# Substitutions in a nanobody directed at an SD-repeat protein B domain

The site considered here mixes acidic side chains, hydrophobic patches and exposed backbone across neighbouring strands and loops. A binder has to cover the nonpolar surface while compensating the charged and polar groups for the water it displaces. The target is an SD-repeat containing protein B domain-containing protein from unclassified Gemmatimonadota, and the sequence shown may be a single domain of it. The binder is a 114-residue nanobody. All structures here, and all gains, losses and neutral effects, are computed rather than measured.

Target sequence: MWGRLPLPTHWEVALSVLDPVTAAYTDLATTMTDDLGNYTFTGLSEGSFKVCEVVQPGWHQTYGPACYTFPLFAGQTAGGLKFRNALN

Starting nanobody: QVQLVESGGGLVQVGGSLRLSCVVSGSIFSSGRVGWYRQAPGKRREMVADINSLGRINYAGSVKGRFTISRDNAKKTSYLQMNNVKPEDTGVYYCRLLNGGPYWGQGTQVTVSS

Modelled complex:
């Protein structure tokens, strides 16, 4: 057995939505990645969103921006918004 | 179709209490940020309180300590408990759901009398 530290099974991902009254993003929801590192947010209507990972202590991000900003239009789903991390 | 219906408005004496309710039709309530805004005649609509899907709460400074916002996801309802009301609390109170684009209710009148 190689002595790699256990990976976190779930990463926190934070979703924000553009509030057109303030013209700023405000926090909306969080979710956890599953055992395969996938995450989803359901029950969203059309609008402008921002998704960020919460990088865990002892880790650093190796892929992707700190946050993705993206629109949802009627009948669309978002996908392919990836973060990758490594132990320090 | 998302509809928001406020209730519980009316006449209340200074120093009294009133509870507003907002019932949301539609599946997007639990994932949204729900809040209360108010507008007095001749003034801009202002935020009073909101609560996100995780229970994180914000209050306007003018109501902090007197008003309490809550939500019940099973009933798709938000409550605004108004205590120790003041004349400046008079106005139309609107419920808002922010989930993508904002959704607004029609408003309920609150009038604080001496």
């Amino acid at each position: 057995m190689w002595g790699r530290l256990p990976l976190p099974t779930h990463w926190e991902v934070a979703l924000s939505v553009l509030d057109p009254v303030t013209a700023a993003y405000t926090d909306l929801a969080t979710t956890m990645t599953d055992d395969l590192g996938n995450y989803t947010f359901t029950g969203l209507s059309e609008g402008s969103f921002k998704v960020c990972e919460v990088v865990q202590p002892g880790w650093h991000q190796t892929y992707g921006p700190a946050c993705y900003t993206f629109p949802l239009f009627a009948g669309q789903t978002a996908g392919g918004l990836k973060f990758r991390n490594a132990l320090n | 179709q998302v509809q928001l219906v406020e209730s519980g408005g009316g006449l209340v004496q200074v120093g009294g209490s009133l509870r507003l309710s907002c019932v949301v039709s539609g599946s997007i309530f639990s994932s949204g940020r729900v809040g209360w805004y108010r507008q007095a005649p001749g003034k801009r609509r202002e935020m009073v309180a909101d609560i996100n899907s995780l229970g994180r709460i914000n209050y306007a400074g003018s109501v902090k300590g007197r008003f309490t916002i809550s939500r019940d996801n099973a009933k798709k309802t938000s409550y605004l408990q108004m205590n120790n009301v003041k004349p400046e609390d008079t106005g139309v109170y609107y419920c808002r759901l922010l989930n993508g684009g904002p959704y607004w209710g029609q408003g309920t009148q609150v009038t604080v009398s001496s």

Numbering runs sequentially along each chain and follows no antibody scheme. Initially, the binder's CDR1 and CDR2 loops meet the target's T26–T30 strand, with CDR1 also reaching G43. CDR3 spans the target's V17–P20 and G43–E46 segments. Each trial modifies the parent sequence, meaning the best design up to that point.

## Trial 1: R96K

The R96K variant is predicted to associate with the target less readily than the parent sequence. This CDR3 position keeps its salt bridge to target D19, while binder S31 shifts its hydrogen bond from the backbone of target G43 to that of T42. Charge alone appears insufficient: arginine's reach and broad guanidinium group may suit the carboxylate better.

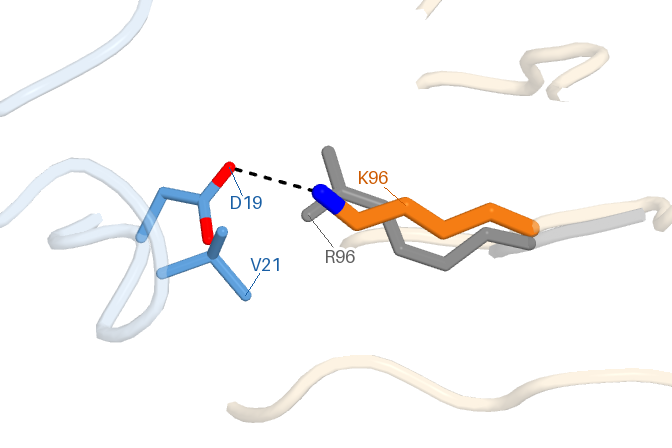
R96K near target D19 and V21, with the old side chain gray, the new one orange and target residues blue. Each close-up shows one of several predicted models, with close polar atoms joined by dashes; a bond that most other predictions lack is treated as absent in the text.

## Trial 2: R96L

Under R96L, predicted affinity moves sharply downward, and the complex cannot be modelled reliably. Leucine cannot form the salt bridge to target D19 and would probably leave that charge uncompensated. Arginine stays.

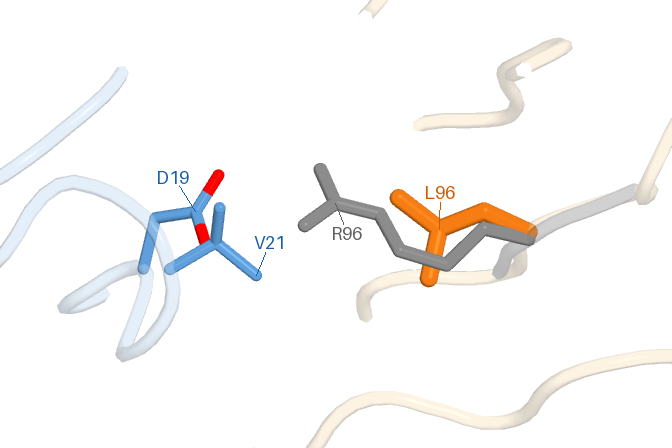
R96L laid onto the earlier pose, near target D19 and V21.

## Trial 3: R33F

The computed binding outcome for R33F, relative to the parent sequence, is a large loss, with no dependable pose. In CDR1, R33 lies against target T26, pairs with the D27 carboxylate and hydrogen-bonds to the D27 backbone. Phenylalanine offers no such bonds, but its rigid ring may also simply fit poorly.

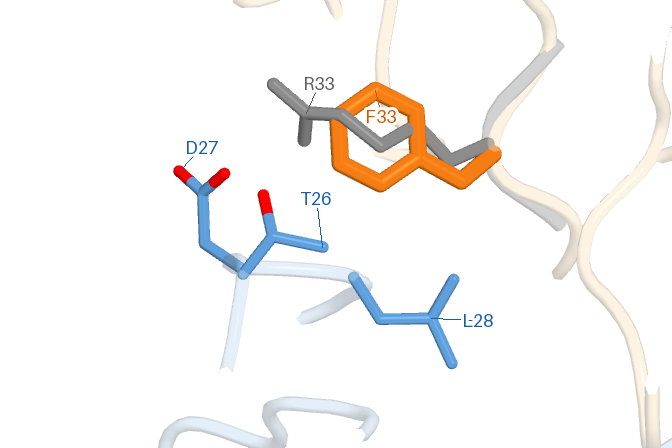
R33F laid onto the earlier pose, beside target T26, D27 and L28.

## Trial 4: L54Y

The L54Y variant is expected to bind about as readily as the parent sequence. Leucine at this CDR2 position touches target T30, whereas tyrosine meets T26 and L28 in a different binding pose. The rearrangement brings no evident advantage, and leucine is retained.

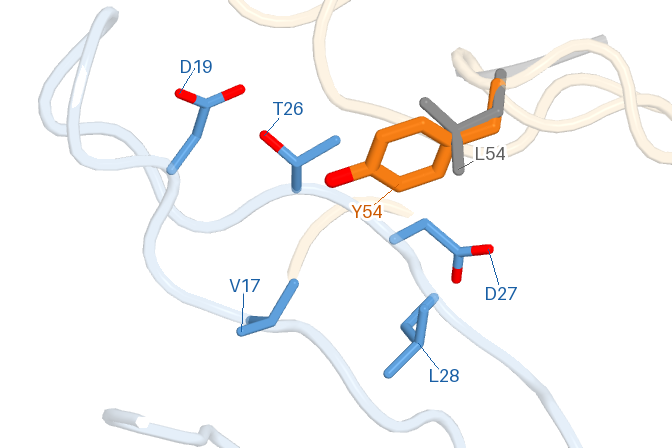
L54Y near target T26, D27 and L28, with the old binder laid onto the new pose.

## Trial 5: R33D

With R33D, modelled affinity falls steeply and the binder's placement becomes uncertain. The arginine that paired with target D27 is replaced by a like charge, so repulsion is a plausible cause.

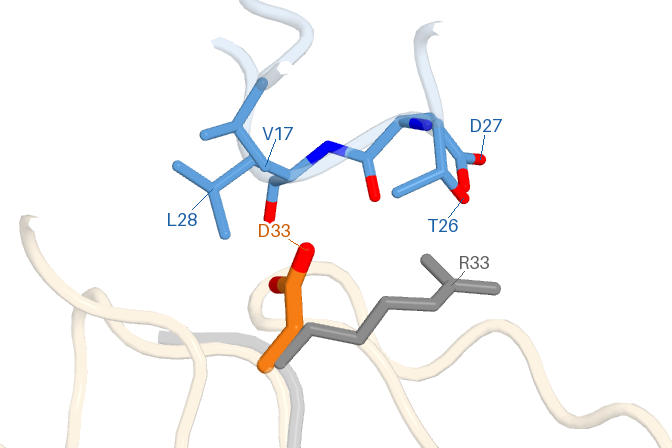
R33D laid onto the earlier pose, near target T26, D27 and L28.

## Trial 6: L98D/G100F

For L98D/G100F, the predicted result is a large loss, and no reliable complex emerges. In CDR3, L98 rests against target V17 and D19, while G100 only grazes residues including S45, E46 and F49. Aspartate could repel D19 and phenylalanine could crowd the loop, but the two effects cannot be separated.

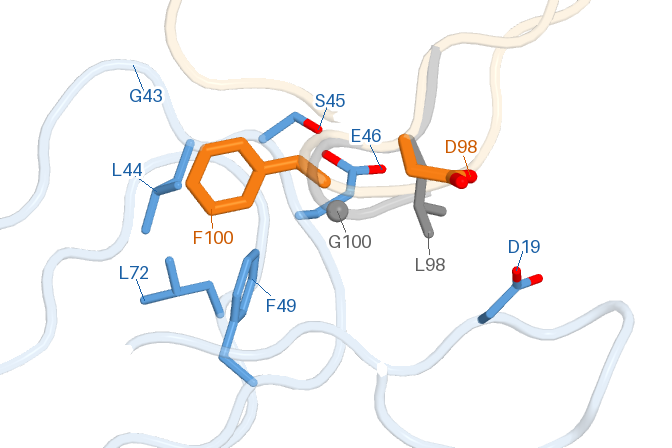
L98D/G100F laid onto the earlier pose, near target D19, S45, E46 and F49.

## Trial 7: G101R

The G101R variant is predicted to associate more readily than the parent sequence. This CDR3 position keeps its backbone-to-backbone hydrogen bond with target E46, adds a bond from its backbone to S45, and now lays a side chain against E46. Binder N99 also rearranges its bonds to S45. A long, positive side chain plausibly complements the glutamate, and G101R is carried forward.

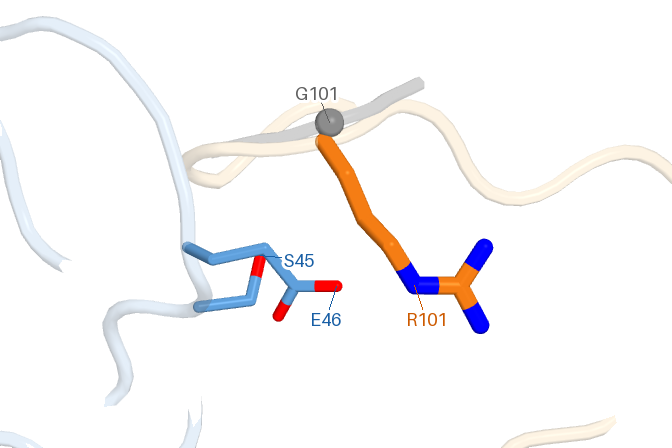
G101R beside target S45 and E46.

## Trial 8: S31I

Under S31I, computed affinity moves upward. Serine in CDR1 touched target G43 and hydrogen-bonded to its backbone; isoleucine instead nestles against A29, F41 and L44. Binder L54 also gains contact with target A29. Covering this hydrophobic patch appears to outweigh the lost hydrogen bond, and S31I joins G101R in the parent sequence.

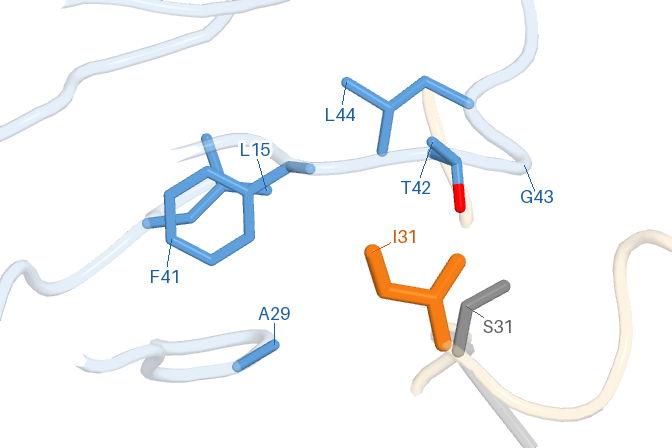
S31I among target A29, F41, G43 and L44.

## Trial 9: N52H

The predicted outcome for N52H, with the parent sequence as the reference, is a large loss. Histidine retains this CDR2 position's hydrogen bond to target D27 and adds contact with D27 and L28, including bonds to their backbones. However, binder S53 loses its backbone pairing with target L28, and binder L54 leaves A29. The larger ring may displace the loop, though the contacts do not fully explain so large a drop.

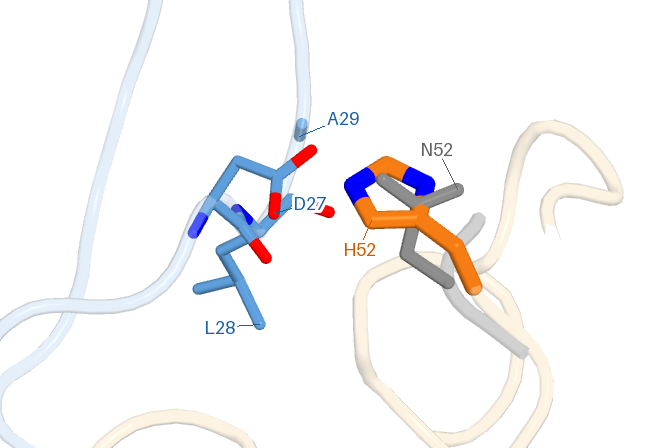
N52H beside target D27, L28 and A29.

## Trial 10: G100F/R101Y

The G100F/R101Y variant is expected to bind far less readily, and its pose is unresolved. In the parent sequence, the G100 backbone bonds to target S45, and R101 now shows a salt bridge to E46. The pair removes that positive charge and introduces adjacent aromatic rings; either change could be responsible.

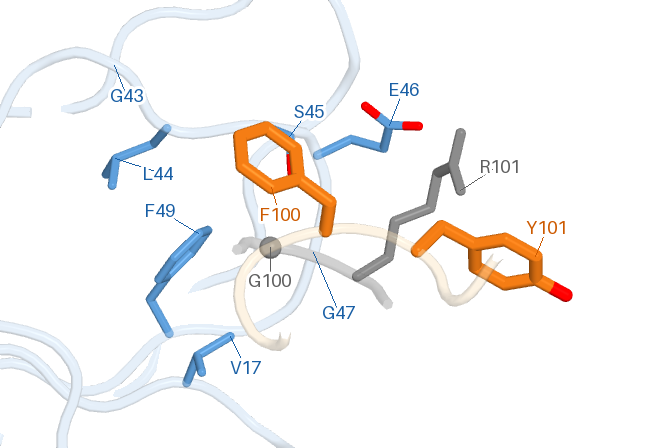
G100F/R101Y laid onto the earlier pose, near target S45, E46 and F49.

## Trial 11: S30G/P102Q

With S30G/P102Q, modelled affinity stays about level. CDR1 position 30 has no consistent target contact as either residue, and glutamine in CDR3 touches target P20 as proline did. Binder S53 loses its backbone pairing with target L28 and binder Y103 its bond to S45, while R101 gains contact with S45 and E46. Neither substitution is kept.

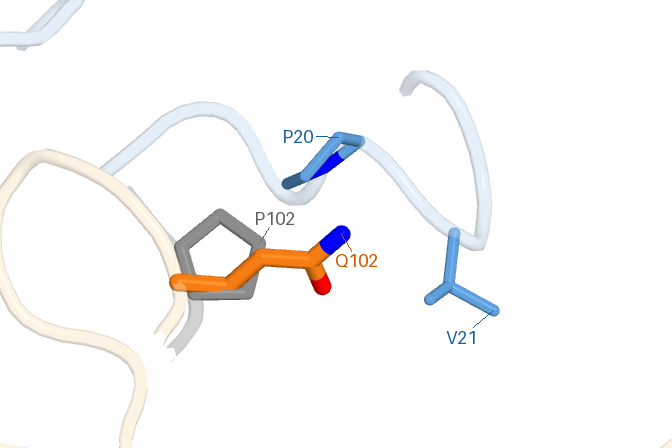
P102Q near target P20 and V21.

## Trial 12: S53D/G100N

For S53D/G100N, the computed outcome is a large loss, without a trustworthy pose. In the parent sequence, S53 bonds to the backbone of target L28, and G100 to S45. Aspartate brings negative charge toward the strand bearing target D27, while asparagine may crowd the space that glycine leaves. Every replacement of G100 accompanies a large predicted loss, but none is tested alone.

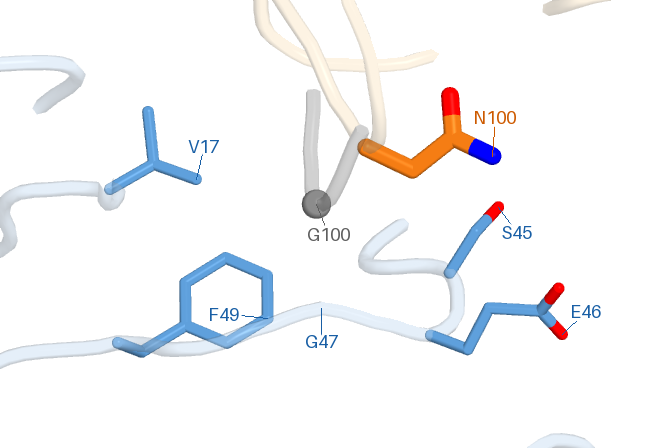
G100N near target V17, S45, E46 and F49.

## Trial 13: R101K

The R101K variant is predicted to associate about as readily as the parent sequence. Lysine preserves the backbone bond and salt bridge with target E46 and adds contact with S45. Unlike position 96, this position seems to accept either basic residue. Arginine remains.

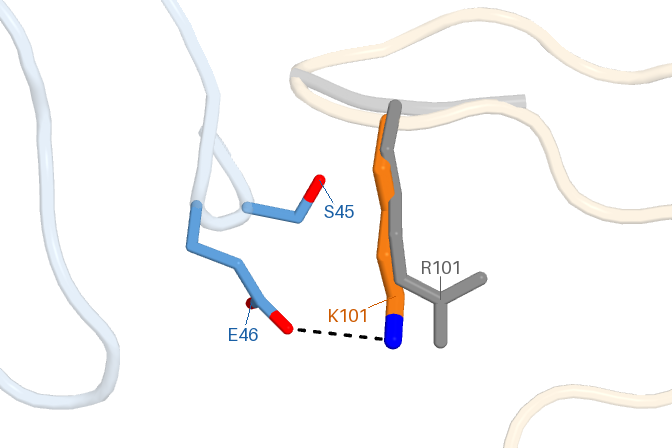
R101K beside target S45 and E46.

## Trial 14: P102Q

Under P102Q alone, expected affinity is essentially unchanged. Contact with target P20 persists, and binder S53 and Y103 lose the same bonds as in the S30G/P102Q variant. The proline ring appears dispensable, but glutamine offers no gain and is not adopted.

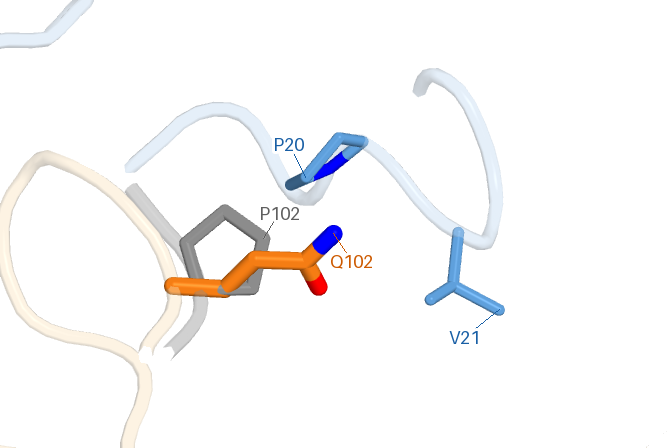
P102Q beside target P20 and V21.

## Trial 15: V34T

The predicted binding outcome for V34T is neutral. Neither valine nor the similarly shaped threonine makes lasting target contact from this CDR1 position, so the new hydroxyl has no evident partner across the interface. Valine stays.

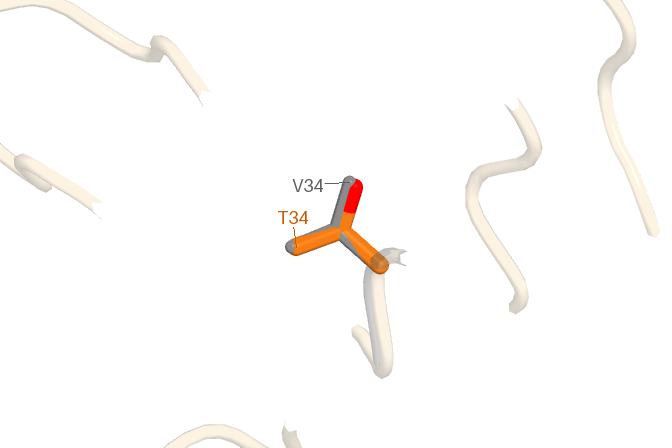
V34T, with no target residue close enough to be drawn.

## Trial 16: G32S/R101P

The G32S/R101P variant is modelled as binding far less readily, with no reliable placement. G32 in CDR1 only brushes target L28, whereas R101 engages E46 through both backbone and charge. Proline lacks the charge and the backbone NH, which could disrupt that pairing, although a contribution from G32S cannot be excluded.

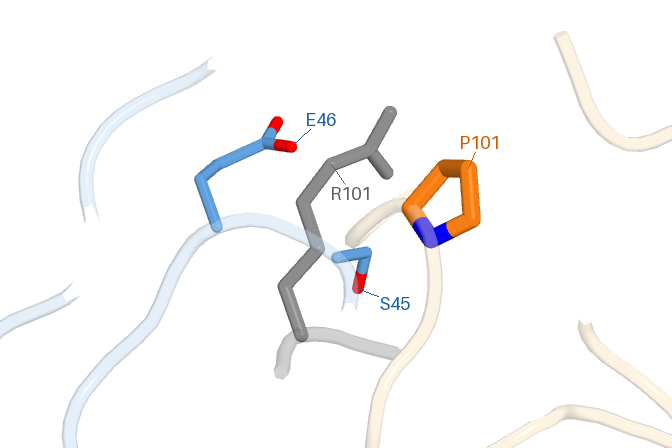
R101P laid onto the earlier pose, near target S45 and E46.

## Trial 17: S53G

With S53G, computed affinity barely moves. Glycine keeps the backbone pairing with target L28 but gives up serine's side-chain bond. CDR1 gains contact with target G43, while binder N99 loses contacts with L44 and S45. The hydroxyl seems nonessential, and the parent sequence is unchanged.

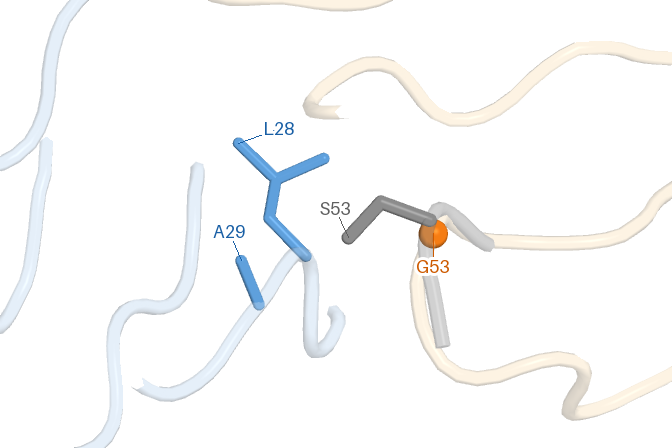
S53G beside target L28 and A29.

## Trial 18: I28G/R33L

For I28G/R33L, the predicted outcome against the parent sequence is a gain. CDR1 position 28 only skims target G43 before and after. L33 gives up arginine's bonds to target T26 and D27, including the salt bridge, and lightly touches D19, T26 and L28. Binder I31 gains contact with target G43, framework Y37 reaches V21, and N52 bonds to the D27 backbone, while N99 loses contacts along G43–S45.

The salt bridge from position 33 is therefore dispensable in this background. A smaller neutral residue may let the binder settle without phenylalanine's bulk or aspartate's charge. Neither substitution can be credited alone, and both are carried forward.

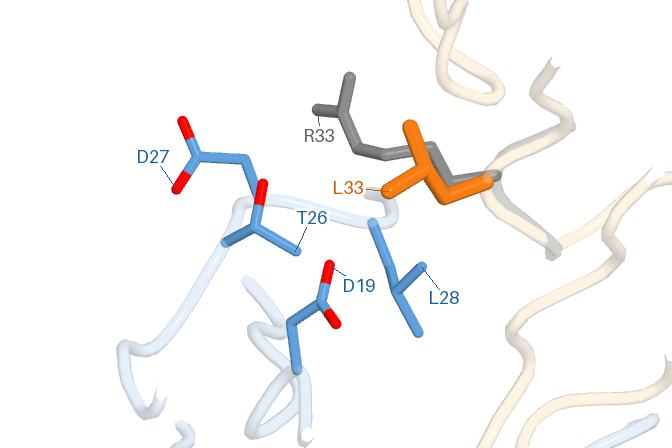
R33L near target D19, T26, D27 and L28.

## Trial 19: R101K

The R101K variant of the updated parent sequence is predicted to bind about equally well. Lysine keeps the backbone bonds to target S45 and E46 and the side-chain contact with E46. It also shows a salt bridge that arginine lacks in this model, without evident benefit. Arginine is retained.

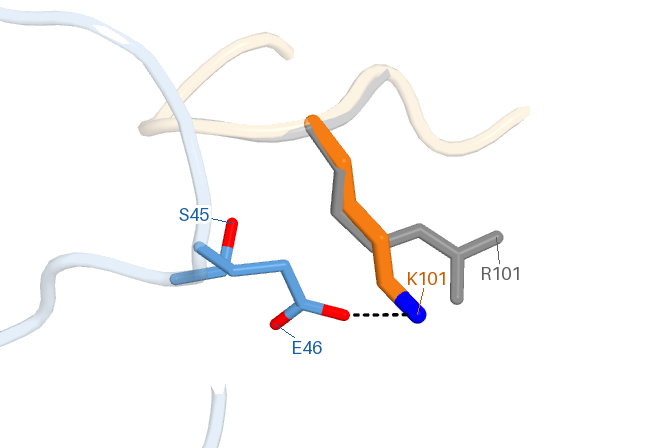
R101K near target S45 and E46.

## The final design and what the predictions favor

The best design overall carries I28G/S31I/R33L/G101R. It is predicted to bind far better than the starting nanobody, and its interface is modelled with confidence.

Final nanobody: QVQLVESGGGLVQVGGSLRLSCVVSGSGFSIGLVGWYRQAPGKRREMVADINSLGRINYAGSVKGRFTISRDNAKKTSYLQMNNVKPEDTGVYYCRLLNGRPYWGQGTQVTVSS

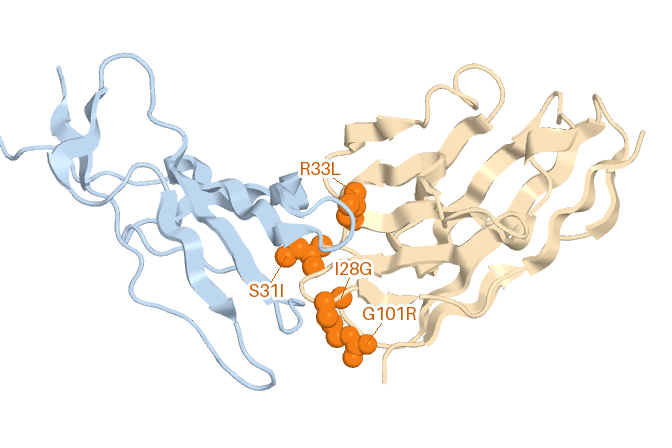
The final complex, with the target pale blue, the binder pale orange and side chains that differ from the start as orange spheres.

The predictions favor positive charge at selected acidic residues of the target. D19 is best met by arginine at binder position 96, and E46 by arginine or lysine at 101, with backbone bonds to S45 and E46. Target D27 retains a salt bridge from binder R56, a position never varied, while position 33 accommodates leucine when paired with G28.

Hydrophobic contact is favored at binder position 31, where isoleucine covers target F41, G43 and L44. Binder L98 against target V17 and D19, and L54 against A29 and T30, extend the coverage. Asparagine at binder position 52 and a small residue at 53 suit the target's D27–L28 backbone, while binder positions 30, 34 and 102 tolerate the substitutions tried.

The predictions disfavor replacing R96, placing phenylalanine or aspartate at 33, and placing histidine at 52. On weaker evidence from paired substitutions, they also argue against replacing G100, introducing aspartate at 53 or 98, and putting tyrosine or proline at 101.